# Fitting a nanobody to a nucleotidyl transferase domain

A leucine on one of the target's helices is the landmark of this site, with two valines beside it and acidic side chains close by. The target is a polymerase nucleotidyl transferase domain-containing protein from the Terrabacteria group, and the binder is a nanobody (VHH).

Target sequence: MAAVTTSRVVASGAAPDLALLRAKREEILRVAERHGASHLRVYGSVARGEARPTSDIDLLVTFERGRSLVDEVELQQELETLLGYHVDIAEDVHHAIRDHVLAEAVSL

Starting nanobody: QLQLVESGGGLVQAGGSMRLSCAASGTLPVLMMGWHRQAPGKQRELVAKIRNGHTYYDDSVKGRFTISRDNTKNTVYLQMNSLKVEDTAVYYCAAVARSGGLYEYWGQGTQVTVSS

Every structure and outcome here is a model's informed guess, and nothing has been measured. Numbering is sequential along each chain, with no antibody scheme applied.

The landmark is target Leu69. At the start, binder Met32, His36, Val96 and Trp106 gather around it, while CDR2 reaches toward a target strand at Ile89. Each trial edits the baseline, meaning the best design so far, and edits carry forward only when they improve on it.

## CDR2 and CDR3 around the helix

Trial 1 is K49I+L102Y. Binder Lys49 forms a salt bridge with target Glu72 and a hydrogen bond to the Ile89 backbone, while Leu102 rests on target Val70 and Glu74. Introduced into this binder, the pair is a large predicted setback for binding. No reliable pose emerges. Losing the lysine's polar contacts is a plausible cause, though the bulkier tyrosine could contribute.

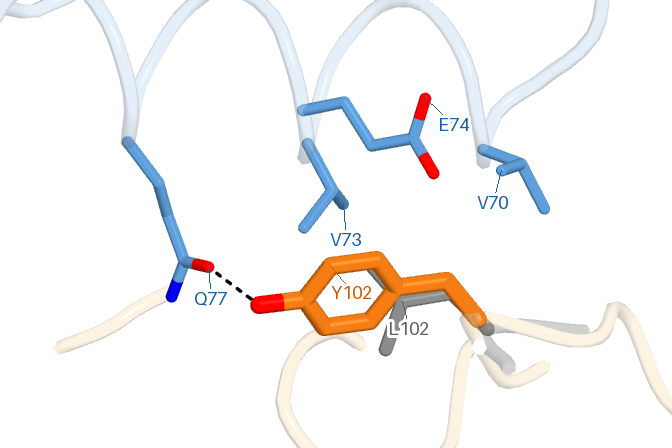
L102Y near target Val70, Val73, Glu74 and Gln77, with the old side chain gray, the new one orange and target residues blue. In every panel, a dashed line is a polar contact in that particular model; only those that persist from model to model count as bonds in the text.

Trial 2, E104Q, neutralizes a binder glutamate that hydrogen-bonds to the backbone of target Leu69. Against the baseline, it sharply lowers predicted affinity. The nanobody cannot be placed with confidence, so there are no contacts to explain why so small an edit matters.

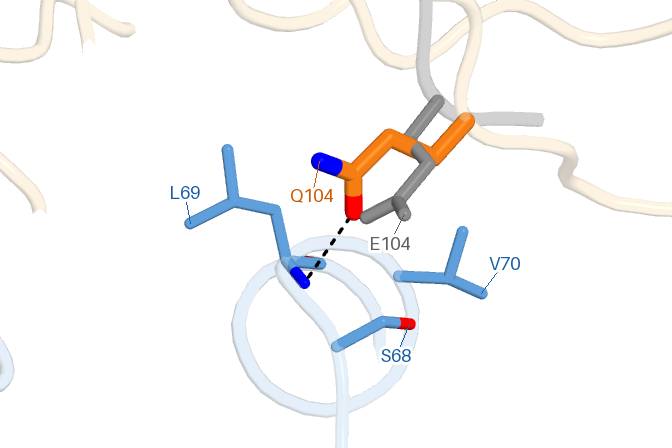
E104Q beside target Ser68, Leu69 and Val70.

## The target strand and its neighbors

Trial 3 is H54N. Binder His54 hydrogen-bonds to target Asp56 and lies against His86. If this edit is applied, binding is expected to go up, and it joins the baseline. The pose shifts, with Asn54 bonding to target Asp88 and the Ile89 backbone and touching Ala90. Binder Lys49 trades its Ile89 bond for contact with Leu69 and a salt bridge to Glu91, while Arg51 loses its bridge to target Glu80. A compact amide that both donates and accepts hydrogen bonds probably suits this exposed stretch of strand.

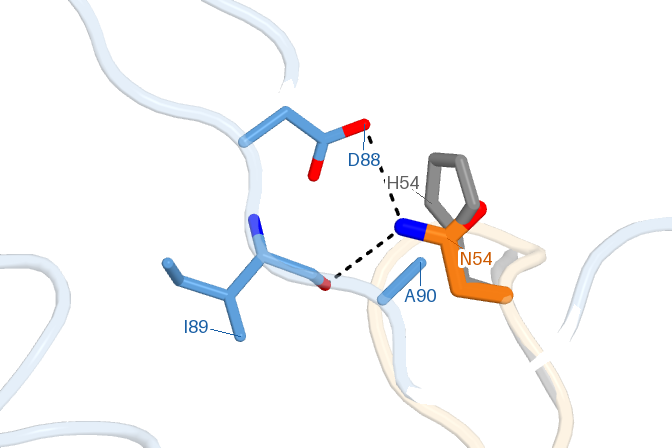
H54N with target Asp88, Ile89 and Ala90, the old binder laid onto the new pose.

Trial 4 is M32L+N54H. Binder Met32 now spans target Leu69, Glu72 and Val73, and Asn54 holds the strand. In this binder, the pair is a modelled setback. The pose moves again, His54 returns to target Asp56, and Leu32 reaches only Val73. Giving up the asparagine's bonds likely hurts, but the leucine may share the blame.

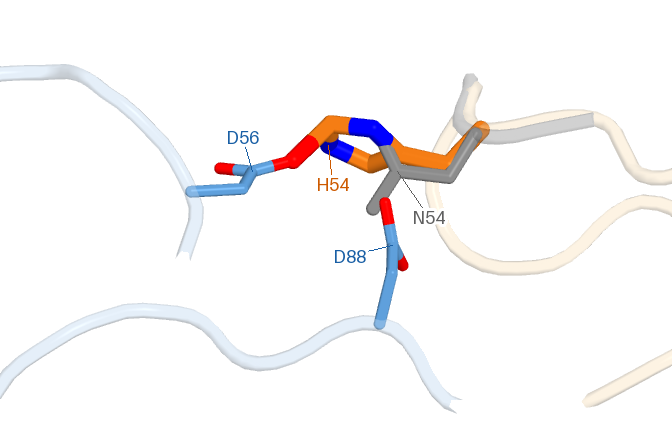
N54H with target Asp56 and Asp88, the old binder laid onto the new pose.

Trial 5 is L31Y+Y56F. Binder Leu31 only grazes target Val73, and Tyr56 lies against target Glu91. Relative to the baseline, the pair raises predicted affinity, so both edits are kept. Tyr31 settles onto Val73 and Phe56 retains the Glu91 contact, while binder Arg51 now leans on target Gln76 without its hydrogen bond. Better coverage of the valine may explain the gain, although neither edit is tested alone.

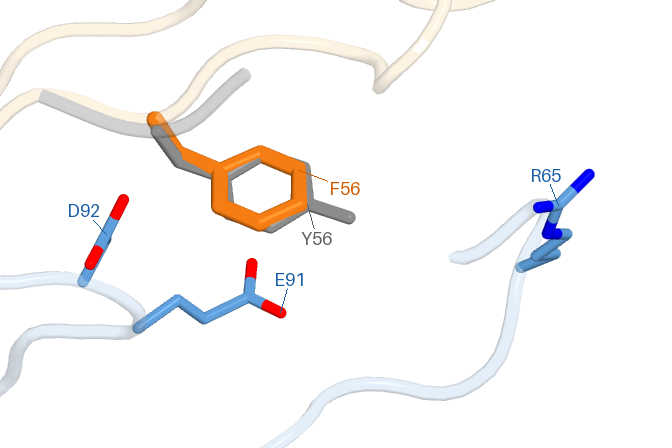
Y56F among target Arg65, Glu91 and Asp92.

## The surface facing Leu69

Trial 6, M32A, shortens the binder methionine lying across target Leu69, Glu72 and Val73. If it is applied, binding is predicted to fall steeply. Ala32 just brushes Val73, and binder His36 and Glu104 lose their packing and backbone bond, respectively, at Leu69. The methionine seems both to fill space and to seat its neighbors.

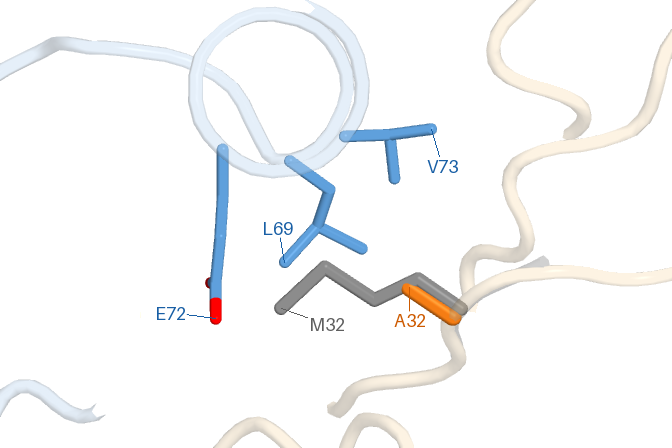
M32A facing target Leu69, Glu72 and Val73.

Trial 7, M32A+E104Q, combines that truncation with an edit to the binder glutamate bonded to target Leu69's backbone. Together they are a large computed setback for binding. Gln104 makes the backbone bond, but Ala32 again hardly reaches the helix and binder His36 loses Leu69. Given trial 6, the alanine is probably enough to explain this.

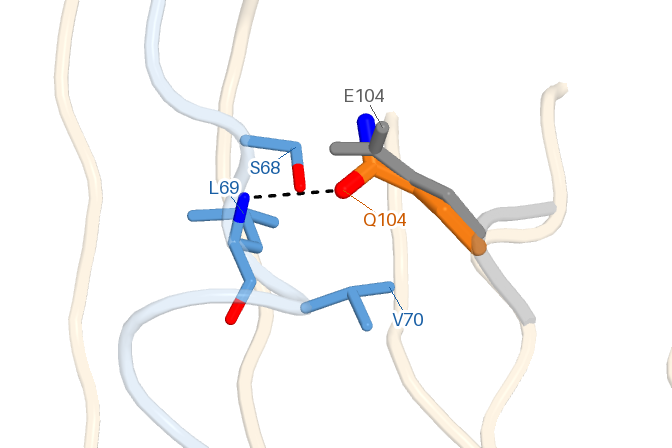
E104Q with target Ser68, Leu69 and Val70.

Trial 8 is G34F+F56N. Binder Gly34 has only glancing contact with target Leu69, and Phe56 rests on target Glu91. Compared with the baseline, the pair greatly lowers modelled affinity. In a shifted pose, Phe34 meets Leu69 while binder Met32 and Lys49 lose it, and Asn56 lies against target Asp88. The new ring may crowd an already filled space, though removing the ring at 56 could also matter.

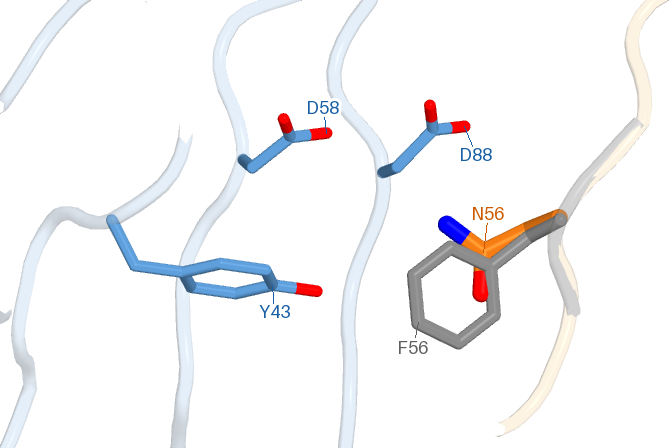
F56N with target Tyr43, Asp58 and Asp88, the old binder laid onto the new pose.

Trial 9 is Y103S+E104Q. Binder Tyr103 skims target Val70, while Glu104 touches target Leu69 and bonds to its backbone. With both edits applied, predicted binding goes up, and this becomes the baseline. Ser103 and Gln104 make the same contacts as before, leaving the gain unexplained. Since E104Q alone does badly in the starting design, its effect may depend on Ser103 or the earlier edits, or the serine may supply the benefit.

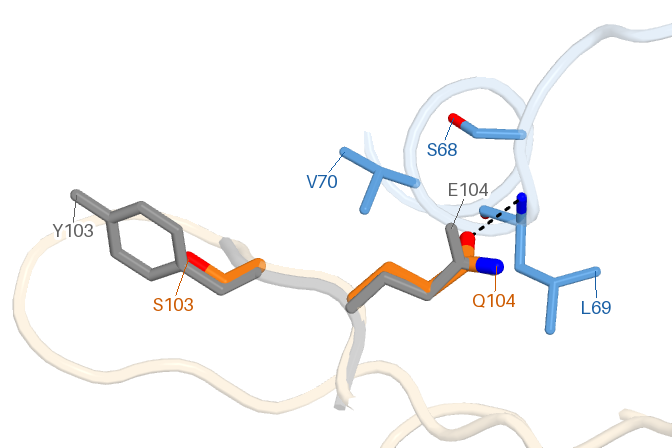
Y103S+E104Q near target Ser68, Leu69 and Val70.

Trial 10 is M32L+F56Y. Binder Met32 covers target Leu69, Glu72 and Val73, and Phe56 contacts target Glu91. Introduced here, the pair is a major predicted setback. Both replacements keep those partners, and the only contact lost is binder Arg51's packing against target Glu72. Branched leucine may fit less well than flexible methionine, or the restored hydroxyl may be unwelcome, but the contacts hardly account for so large a drop.

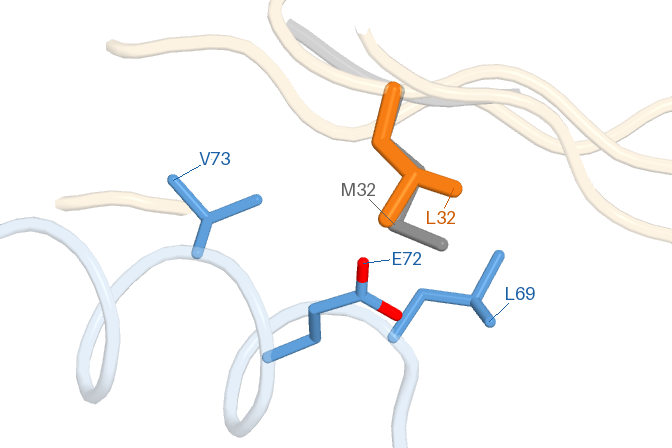
M32L against target Leu69, Glu72 and Val73.

## The acidic patch and the rim

Trial 11 is R51F. Binder Arg51 forms salt bridges with target Glu72 and Asp88 and hydrogen-bonds to Gln76 and the Ile89 backbone. Against the baseline, the edit lowers computed affinity. Phe51 lies on Glu72, Val73 and Gln76, and binder Asn52 picks up a bond to Gln76, while binder Glu45 loses its bridge to target Arg65. Nonpolar packing apparently cannot replace a charged group linking helix and strand.

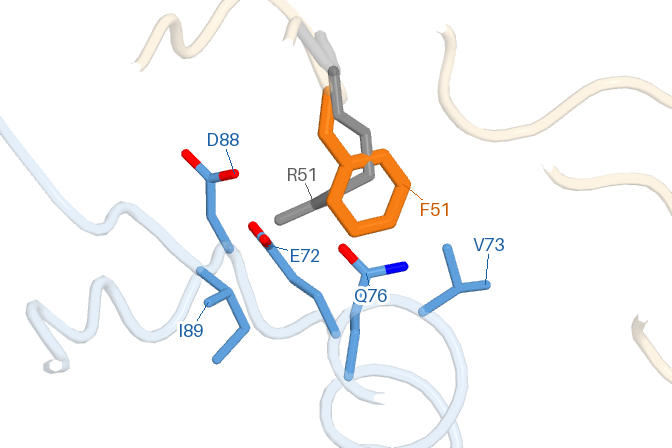
R51F among target Glu72, Val73, Gln76, Asp88 and Ile89.

Trial 12 is T55Y+L102M. Binder Thr55 scarcely reaches target Asp92, and Leu102 sits on target Val73 and Glu74. If both are applied, binding is expected to go down. Tyr55 remains marginal, while Met102 adds target Val70 to its partners. The contacts offer no reason for the decline, a reminder that touching more residues need not mean a better fit.

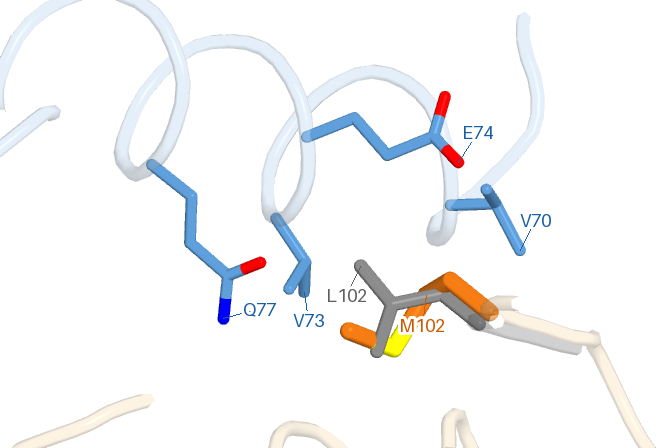
L102M near target Val70, Val73, Glu74 and Gln77.

Trial 13 is R51I+R98G. Binder Arg51 bridges target Glu72 and Asp88, and Arg98 hydrogen-bonds to target Gln77. In this binder, the pair is a large modelled setback. Ile51 only brushes its surroundings, and Gly98 has no consistent target contact. The lost polar interactions are the likely cause, and glycine may also loosen CDR3.

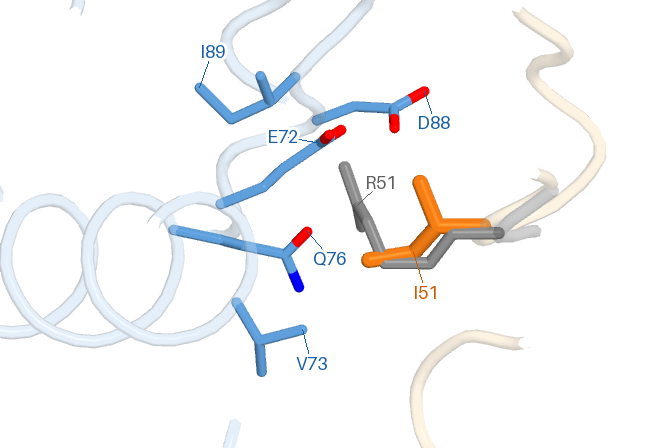
R51I among target Glu72, Val73, Gln76, Asp88 and Ile89.

Trial 14, R51F+S103E, changes the same bridging arginine and the binder serine that grazes target Val70. Relative to the baseline, it lowers predicted affinity. Phe51 packs as in trial 11, and Glu103 stays peripheral. The missing arginine probably accounts for the similar result.

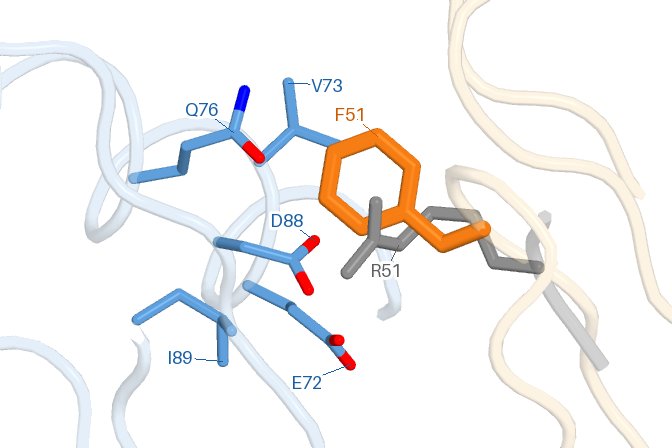
R51F with target Glu72, Val73, Gln76, Asp88 and Ile89.

## The helix face and flanking salt bridges

Trial 15 is D58I+V96L. Binder Asp58 pairs with target Arg65, and Val96 nestles against target Leu69, Val70 and Val73. With these edits applied, computed binding drops sharply. There is no trustworthy pose to inspect. A broken salt bridge, crowding at the helix, or both could be responsible.

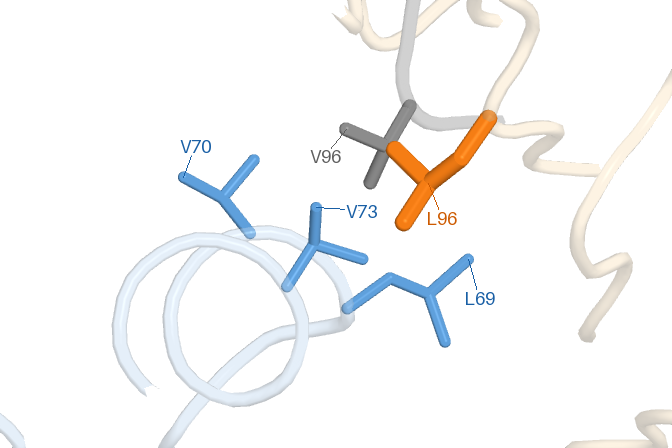
V96L facing target Leu69, Val70 and Val73.

Trial 16, M32F, puts a ring where the binder methionine meets target Leu69, Glu72 and Val73. Introduced alone, it is a large predicted setback. Phe32 keeps those partners, but binder Arg51 loses its Glu72 salt bridge and Ile89 backbone bond and now touches Val73. The rigid ring seems to push the arginine out of position.

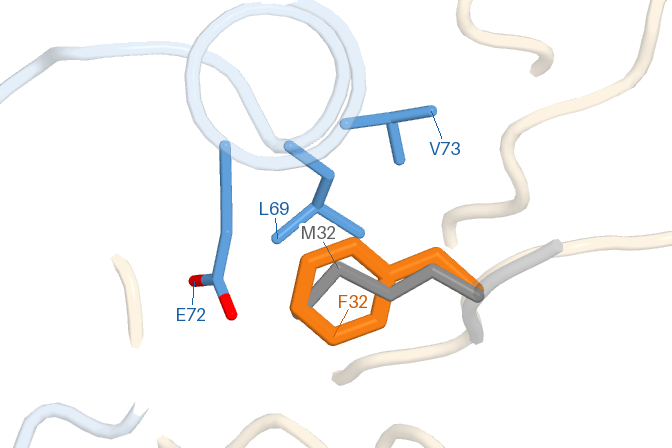
M32F against target Leu69, Glu72 and Val73.

Trial 17 is K49L+Q104M. Binder Lys49 lies along target Leu69 and bridges Glu72 and Glu91, while Gln104 bonds to the Leu69 backbone. Against the baseline, the pair greatly lowers expected affinity. The model finds no dependable pose, plausibly because neither nonpolar replacement can reproduce those polar contacts.

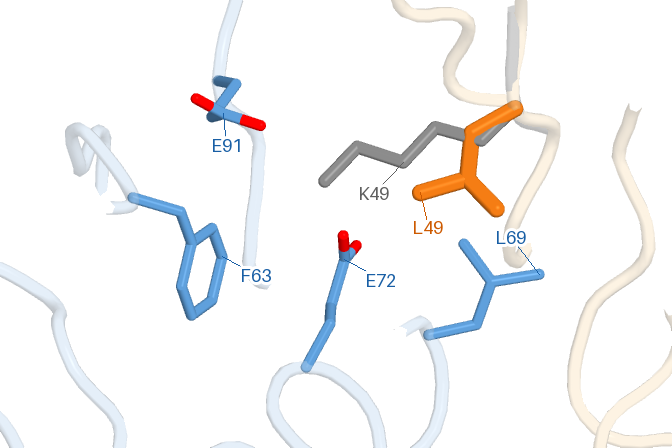
K49L with target Phe63, Leu69, Glu72 and Glu91, the variant laid onto the earlier design's pose.

## What this target wants

The best design comes from trial 9 and carries L31Y+H54N+Y56F+Y103S+E104Q. It is predicted to bind far better than the start, with a confidently modelled interface.

Final nanobody: QLQLVESGGGLVQAGGSMRLSCAASGTLPVYMMGWHRQAPGKQRELVAKIRNGNTFYDDSVKGRFTISRDNTKNTVYLQMNSLKVEDTAVYYCAAVARSGGLSQYWGQGTQVTVSS

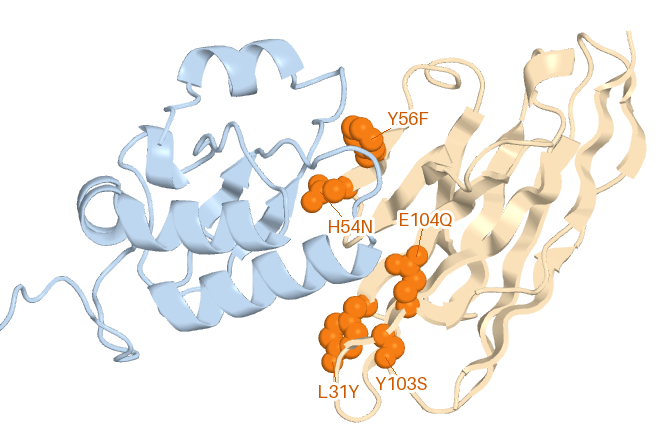
The whole final complex, with the target pale blue, the binder pale orange and side chains that differ from the start as orange spheres.

The predictions favor a closely fitted, mostly nonpolar cover over target Leu69, Val70 and Val73, supplied by binder Tyr31, Met32, His36, Val96 and Leu102. Position 32 seems to need a long, flexible side chain, as every design with alanine, leucine or phenylalanine there falls behind.

Around that cover, they favor complementary charges and backbone hydrogen bonds. Binder Lys49 and Arg51 supply positive charge to target Glu72, Asp88 and Glu91. A small amide at binder position 54 engages the strand, the only gain traced to a single edit. The best design also keeps Phe56 against target Glu91, Asp58 opposite target Arg65, and a polar residue at 104 for the Leu69 backbone, though their individual worth is less certain.

The predictions argue against trading these polar contacts for hydrophobic ones. They also suggest avoiding extra bulk at binder positions 34 and 96, although that warning rests on paired edits.